# Fitting a nanobody to a DUF3052 protein

The surface this nanobody covers on its target, a DUF3052 domain-containing protein, runs from a greasy helical patch, across a tryptophan with an aspartate nearby, to a loop near the end of the chain. Every structure and effect on binding described here is computed, not measured in an experiment.

Target sequence: MKSLISRLKLKNRDHIVVLNKPDDFEDELNALGLKEVLISESLIQTSCVGFAILFITSRQQLIDQMLTLLPKLDDDCVLWIAYPQKTSKALIVELYHDNAWDDLMDFWLKPVRQIEINANWNAMRFKKIDYVPLKKAT

Starting nanobody: QVQLVETGGGLVQAGGSLRLSCATSGFDIRIKGMGWYRQAPGKERELVASILPFGKTDYADSVKGRFTISRDNAKNTISLEMNSLKPDDTAVYYCNIVTPGRRAIENWGQGTQVTVSS

Backbone model:
Amino acid sequence: MKSLISRLKLKNRDHIVVLNKPDDFEDELNALGLKEVLISESLIQTSCVGFAILFITSRQQLIDQMLTLLPKLDDDCVLWIAYPQKTSKALIVELYHDNAWDDLMDFWLKPVRQIEINANWNAMRFKKIDYVPLKKAT
Amino acid sequence: QVQLVETGGGLVQAGGSLRLSCATSGFDIRIKGMGWYRQAPGKERELVASILPFGKTDYADSVKGRFTISRDNAKNTISLEMNSLKPDDTAVYYCNIVTPGRRAIENWGQGTQVTVSS
Repeated sequence: MKSLISRLKLKNRDHIVVLNKPDDFEDELNALGLKEVLISESLIQTSCVGFAILFITSRQQLIDQMLTLLPKLDDDCVLWIAYPQKTSKALIVELYHDNAWDDLMDFWLKPVRQIEINANWNAMRFKKIDYVPLKKAT
Repeated sequence: QVQLVETGGGLVQAGGSLRLSCATSGFDIRIKGMGWYRQAPGKERELVASILPFGKTDYADSVKGRFTISRDNAKNTISLEMNSLKPDDTAVYYCNIVTPGRRAIENWGQGTQVTVSS
């Protein structure tokens, strides 16, 4: 199994944004021993985001927080949405339905890879969707 | 309660210009793809210009080089600058969100009529 640094694409980062960071992820970060990395836990005073993990415990929290995060994402940002494991008592049932990520599609973000962070959290990575050209006139 | 109010249409001679404006409320245009659609009588509504939340624009072939979409996030408005107008551009013009998926768009404004005479 690849390391958490590798799975989350944390290598060679000087600044990461971790929103709604849970206590068990704090322990994971400390164990990684990241050197010279600024870890921001809010978007106040942050103008450009190249790496973000947003922890959510509800679908409404995802939508609300994306309104402030989306305008600040760099074009090539690594964006993770972290959500509870299916076995969690904090399960967000909607994220395990067929249309789970439809709201992020409306923000022009597409899901690209799921990983396990730990026993309590999964994460889905998102990328910006480039607009498909309009159909050619005939 | 999403609202879309289109203005700026009118009657114009071929070769003329118009600037359409779309006032939006009930959502944040900074985080949505936005576009201008048009519908001529008896035809399906078609997307003619779009602007993504990240700034990329795209145009239907029939309007490329003549139309320019822009967005004013501070005013919650999008605009369509239409130059070198042709009779074939005659239609009701609507603004709305643009999604990359196949989700139906259900909430439309009244539109603004553009009529281009020869």

Numbering runs sequentially along each chain, with no antibody scheme. At the start, the binder's CDR1 loop rests on the helical patch, while its Leu52, Pro53 and Phe54 in CDR2 and Val98 and Pro100 in CDR3 surround target Trp108. Every edit is to the binder, and each mutant is compared with the working design, the best so far.

## CDR1 and the helical patch

What happens with Gly33 to Asp, where the CDR1 glycine only grazes target Trp108? The mutant is a poorer predicted binder and is set aside. It finds no reliable binding position, perhaps because there is little room for a side chain here, especially a charged one.

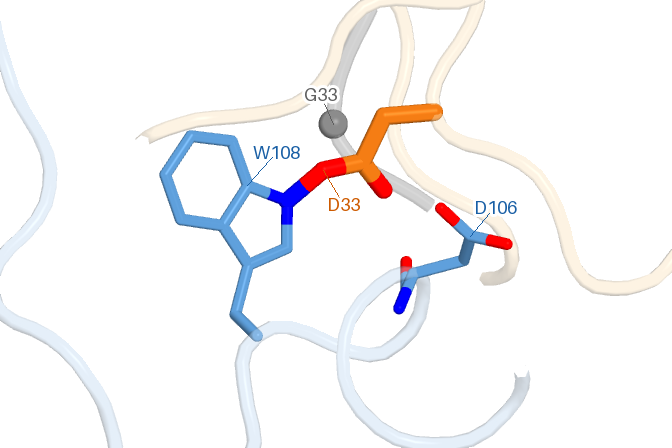
Gly33 to Asp, with the old residue in gray, the new side chain in orange and target Asp106 and Trp108 in blue. The close-ups each come from a single predicted structure, whose polar contacts are dashed; the text goes by what most predictions agree on, which may be fewer bonds.

How about Ile31 to Leu together with Thr99 to Tyr? Ile31 lies against target Leu67, Leu70, Pro71 and Phe107, while Thr99 in CDR3 brushes target Asp106 and Trp108. The pair is predicted to bind more tightly and becomes the working design. Leu31 keeps only target Leu67 and Phe107, Tyr99 stays in light contact, and binder Phe54 gains target Leu109. These contacts do not clearly explain the gain, and neither edit can be credited alone.

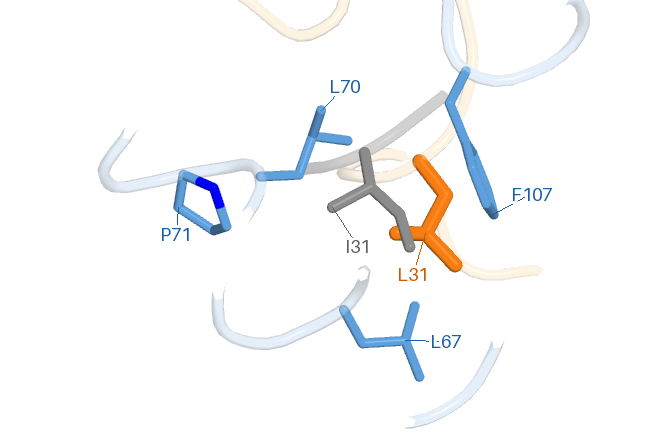
Ile31 to Leu beside target Leu67, Leu70, Pro71 and Phe107.

What follows from Gly33 to Thr plus Phe54 to Tyr? The glycine skims target Trp108, and Phe54 nestles among target Leu70, Trp108, Leu109 and Lys128. This mutant is predicted to bind far more weakly and has no dependable placement. Crowding at position 33 would fit the earlier Asp result, though either edit could contribute.

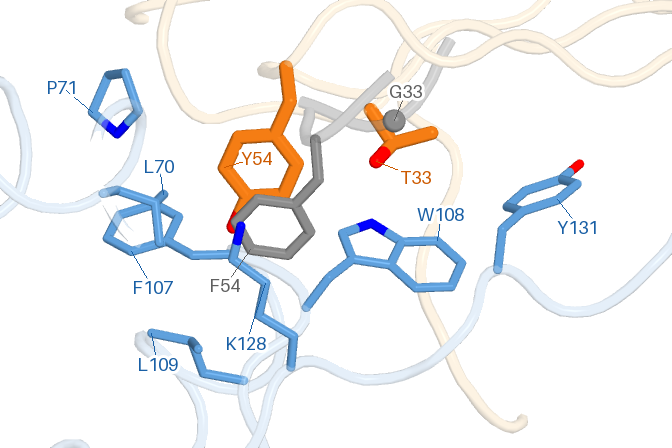
Gly33 to Thr and Phe54 to Tyr, with target residues including Leu70, Trp108 and Lys128.

## CDR2 and the central tryptophan

Does Asp58 to Asn matter, given that this CDR2 aspartate leans on target Leu134? Predicted binding is about the same, so Asp stays. The asparagine meets target Val132 instead, suggesting that the charge counts for little in this arrangement.

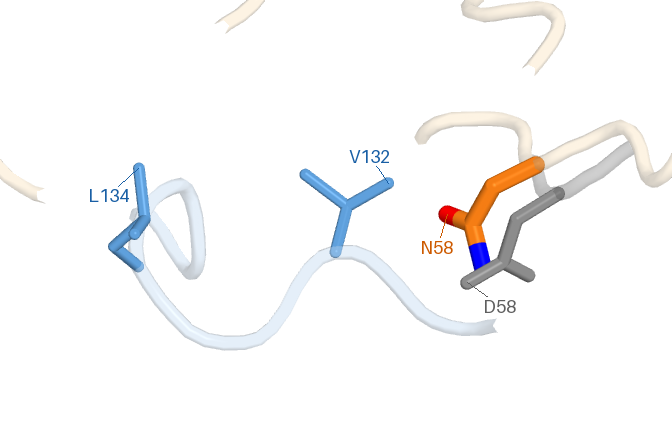
Asp58 to Asn near target Val132 and Leu134.

What of Tyr59 to Val with Tyr99 to Phe? Tyr59 just reaches target Leu134, and Tyr99 lightly touches target Asp106 and Trp108. The mutant is neither a better nor a poorer predicted binder, and both tyrosines remain. The contacts stay faint, with Phe99 also brushing target Pro133, so neither the ring at 59 nor the hydroxyl at 99 seems essential.

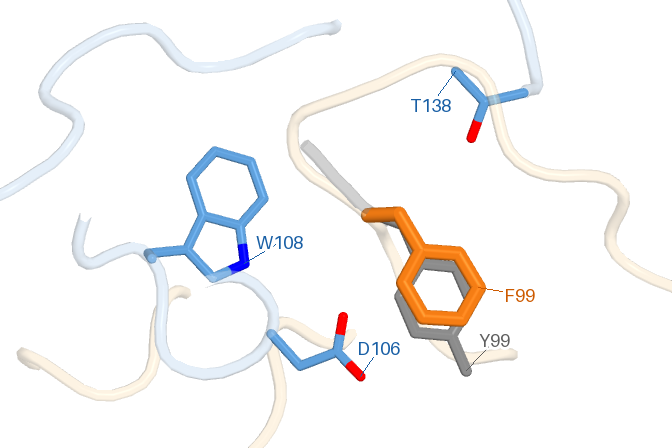
Tyr99 to Phe with target Asp106, Trp108 and Thr138.

How does Leu52 to Met fare, where leucine presses against target Trp108, Asp130 and Val132? It is predicted to bind more weakly, and Leu is retained. No convincing bound arrangement emerges; possibly the longer, flexible methionine supports the tryptophan less well than a branched side chain.

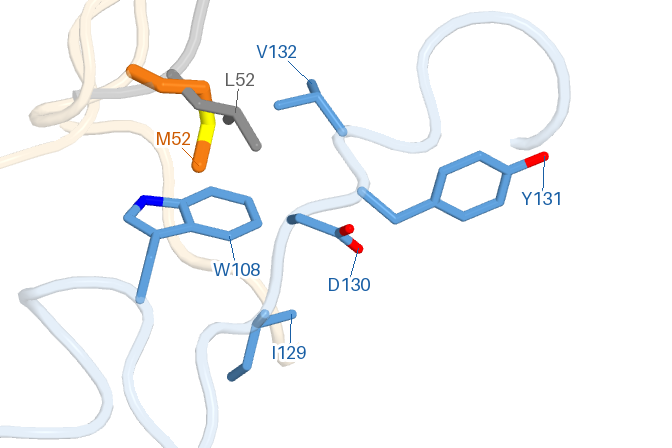
Leu52 to Met beside target Trp108 and the loop from Ile129 to Val132.

And Phe54 to Tyr alone, amid target Leu70, Trp108, Leu109 and Lys128? Predicted binding holds level, leaving Phe in place. Tyrosine hydrogen-bonds to the backbone of target Phe107 and Trp108 but loses target Leu109, and the new bonds may merely repay the cost of taking its hydroxyl out of water. This points to Thr33 as the likely problem in the earlier pair.

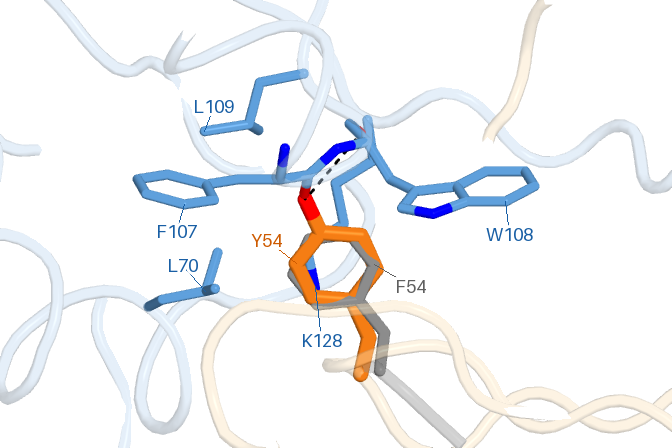
Phe54 to Tyr among target Leu70, Phe107, Trp108, Leu109 and Lys128.

## The CDR3 edge

What does Ile105 to Thr do, at a binder position that only skims target Thr138? The mutant is predicted to bind about as tightly and is not kept. The smaller, polar threonine has no lasting target contact, so the isoleucine probably contributes little.

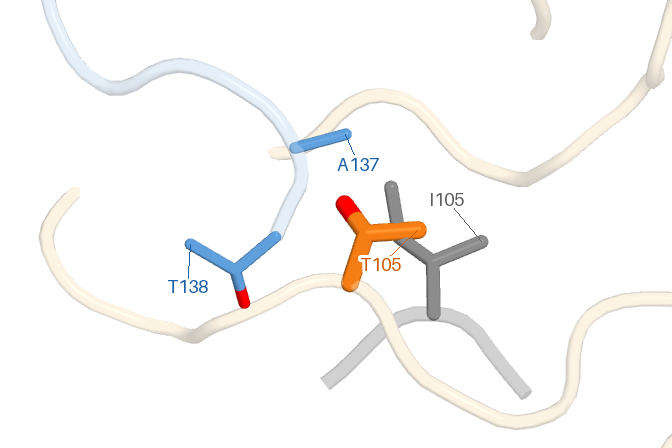
Ile105 to Thr near target Ala137 and Thr138.

Is Ile105 to Leu, which keeps a greasy side chain at this spot near target Thr138, any different? Predicted binding is again essentially unchanged, and Ile stays. Leucine makes no stable contact either, though binder Leu31 picks up target Leu70. The position appears peripheral.

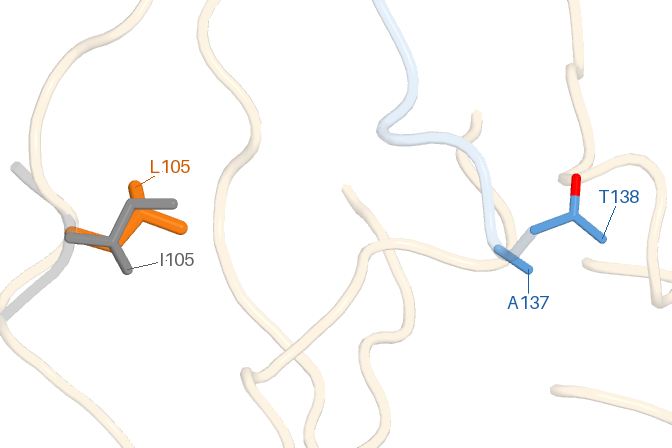
Ile105 to Leu near target Ala137 and Thr138.

## Around the tryptophan and its rim

How does Leu52 to Ile play out, given leucine's contacts with target Trp108, Asp130 and Val132? It yields a comparable predicted binder, so Leu remains. Isoleucine holds only target Trp108, suggesting that a branched side chain against that ring is what matters, a shape methionine lacks.

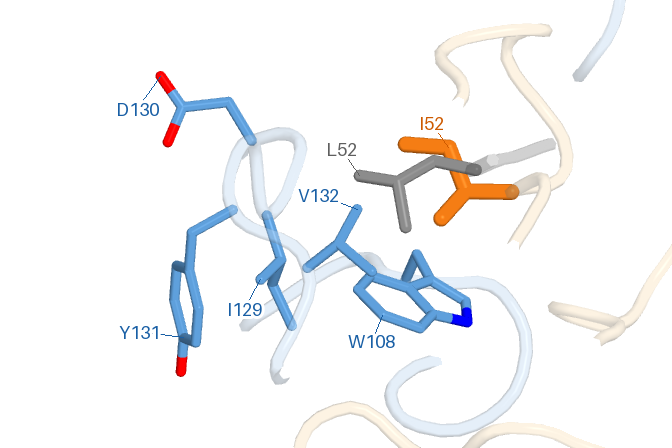
Leu52 to Ile with target Trp108 and the loop from Ile129 to Val132.

What if Leu52 to Met, Tyr99 to Asp and Pro100 to His come together? Leu52 contacts target Trp108, Asp130 and Val132, Tyr99 grazes target Asp106 and Trp108, and Pro100 rests on target Trp108 and Ile129. The result is a far poorer predicted binder with no credible placement, and it is dropped. Met52 is already unfavorable alone; an acid near target Asp106 and the loss of proline's rigidity may add to the damage.

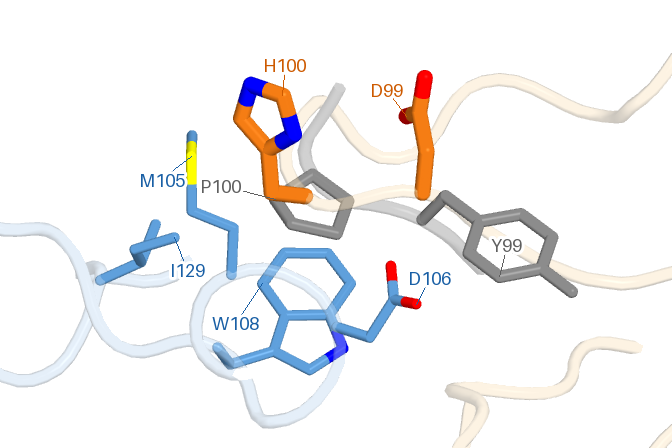
Tyr99 to Asp and Pro100 to His with target Met105, Asp106, Trp108 and Ile129.

What comes of Lys56 to Arg in CDR2, where lysine just reaches target Asp130? Predicted binding hardly moves, and Lys stays. Arginine lies against that aspartate and hydrogen-bonds to its backbone, but pinning down a long side chain may cancel the benefit.

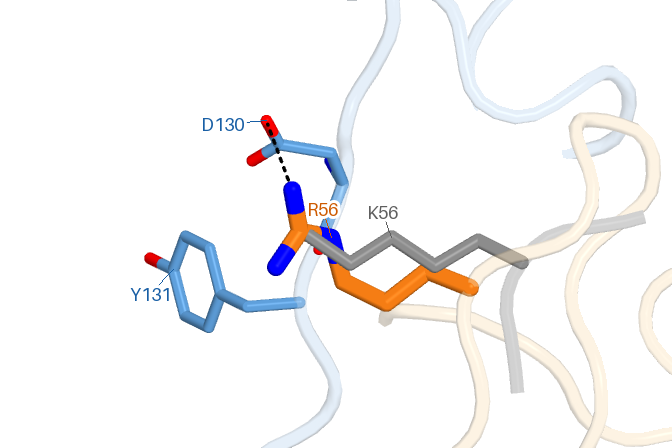
Lys56 to Arg beside target Asp130 and Tyr131.

Does Ala104 to Thr register, at a CDR3 position in glancing contact with target Thr138? The mutant is predicted to bind much as before and is not carried forward. Threonine's contact is equally slight. Binder Leu31 gains target Leu70 while binder Phe54 loses target Leu109, perhaps an even trade.

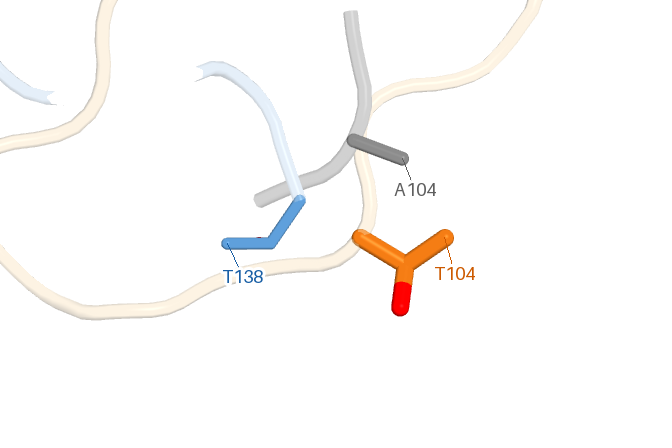
Ala104 to Thr near target Thr138.

## The loop from target Tyr131 to Leu134

What about Ser50 to Ile, where the small CDR2 serine scarcely meets target Val132 and Leu134? This is a better predicted binder and becomes the working design. Isoleucine settles against target Trp108 and Tyr131, and the nanobody shifts, parting binder Asp58 from target Leu134 and ending binder Val98's packing against target Trp108. Burying a hydrophobic side chain against aromatic rings plausibly outweighs those losses.

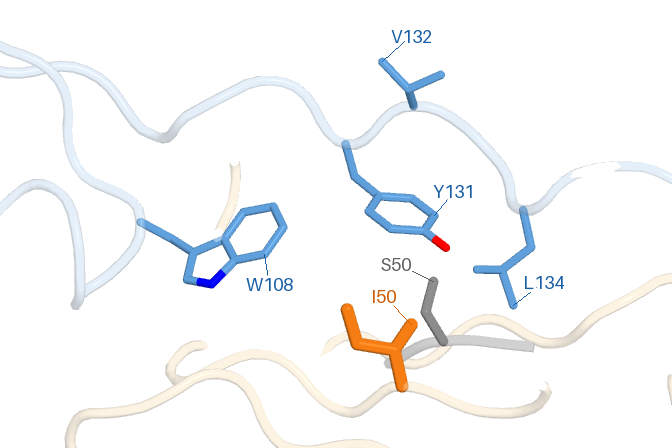
Ser50 to Ile among target Trp108, Tyr131, Val132 and Leu134.

How do Lys32 to Tyr, Asp58 to Asn and Ile105 to Asn combine? Lys32 in CDR1 forms a salt bridge with target Asp106, Asp58 now rests on target Tyr131, and Ile105 has no regular partner. The mutant is predicted to bind more tightly, and all three edits enter the working design. Tyr32 lies against target Phe107, Asn58 meets target Val132 and Leu134, and Asn105 stays unengaged. Binder Ile50 trades target Tyr131 for Val132, which binder Leu52 also gains, and binder Lys56 hydrogen-bonds to target Asp130's backbone. Aromatic packing by Tyr32 is a plausible contributor, but no mutant isolates it.

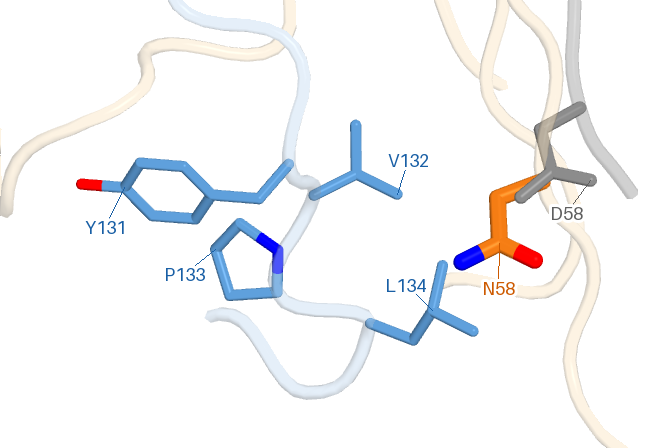
Asp58 to Asn beside target Tyr131, Val132, Pro133 and Leu134.

What does reversing a charge with Arg102 to Asp do, when this CDR3 arginine has no consistent target contact? Predicted binding stays level, and Arg is kept. The aspartate finds no partner either, which may explain the indifference, although binder Asn58 loses target Val132.

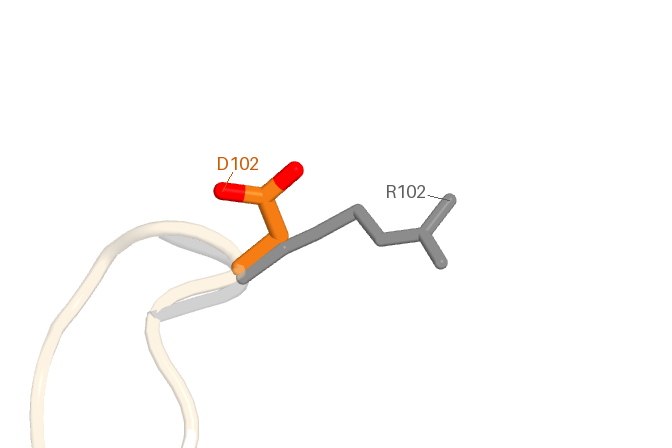
Arg102 to Asp, with no target residue close enough to be drawn.

And Asn58 to Asp, restoring the acid where asparagine touches target Val132 and Leu134? The mutant is a better predicted binder and is adopted. Asp58 lies against target Tyr131 and Leu134, hydrogen-bonding to the tyrosine and to the leucine's backbone. Binder Ile50 and Leu52 move from target Val132 to Tyr131, Ile50 also leaves target Trp108, and binder Arg30 gains target Leu67. Since Asp and Asn were interchangeable earlier, the advantage probably depends on the intervening edits and the shifted nanobody.

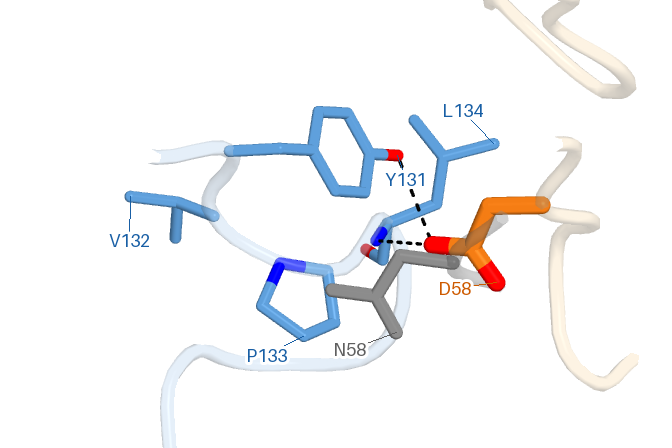
Asn58 to Asp beside target Tyr131, Val132, Pro133 and Leu134.

## The whole interface

The best design overall is: QVQLVETGGGLVQAGGSLRLSCATSGFDIRLYGMGWYRQAPGKERELVAIILPFGKTDYADSVKGRFTISRDNAKNTISLEMNSLKPDDTAVYYCNIVYPGRRANENWGQGTQVTVSS

It carries Ile31 to Leu, Lys32 to Tyr, Ser50 to Ile, Thr99 to Tyr and Ile105 to Asn. It is predicted to bind far more tightly than the start, with moderate confidence in the modelled interface.

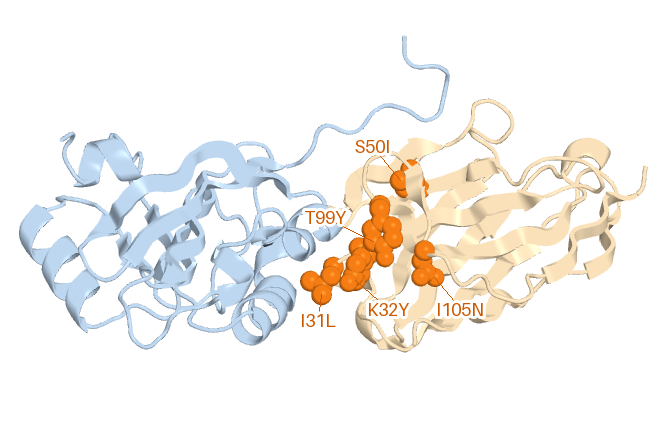
The final complex, with the target in pale blue, the binder in pale orange and side chains that differ from the start as orange spheres.

The predictions favor a binder that encloses target Trp108 with a branched hydrophobic residue at 52, Phe or Tyr at 54, and the original Pro53 and Pro100, backed by Val98's backbone hydrogen bond. Binder Leu31 and Tyr32 cover the helical patch, though neither is tested alone. Against target Tyr131 and Leu134, the predictions prefer Ile at 50 and, in the final setting, Asp at 58.

Binder positions 56, 59, 102, 104 and 105 appear tolerant of the edits tried, and extra hydrogen bonds alone do not assure tighter predicted binding. The predictions argue against replacing binder Gly33 and against Met at 52, especially alongside Asp at 99 and His at 100.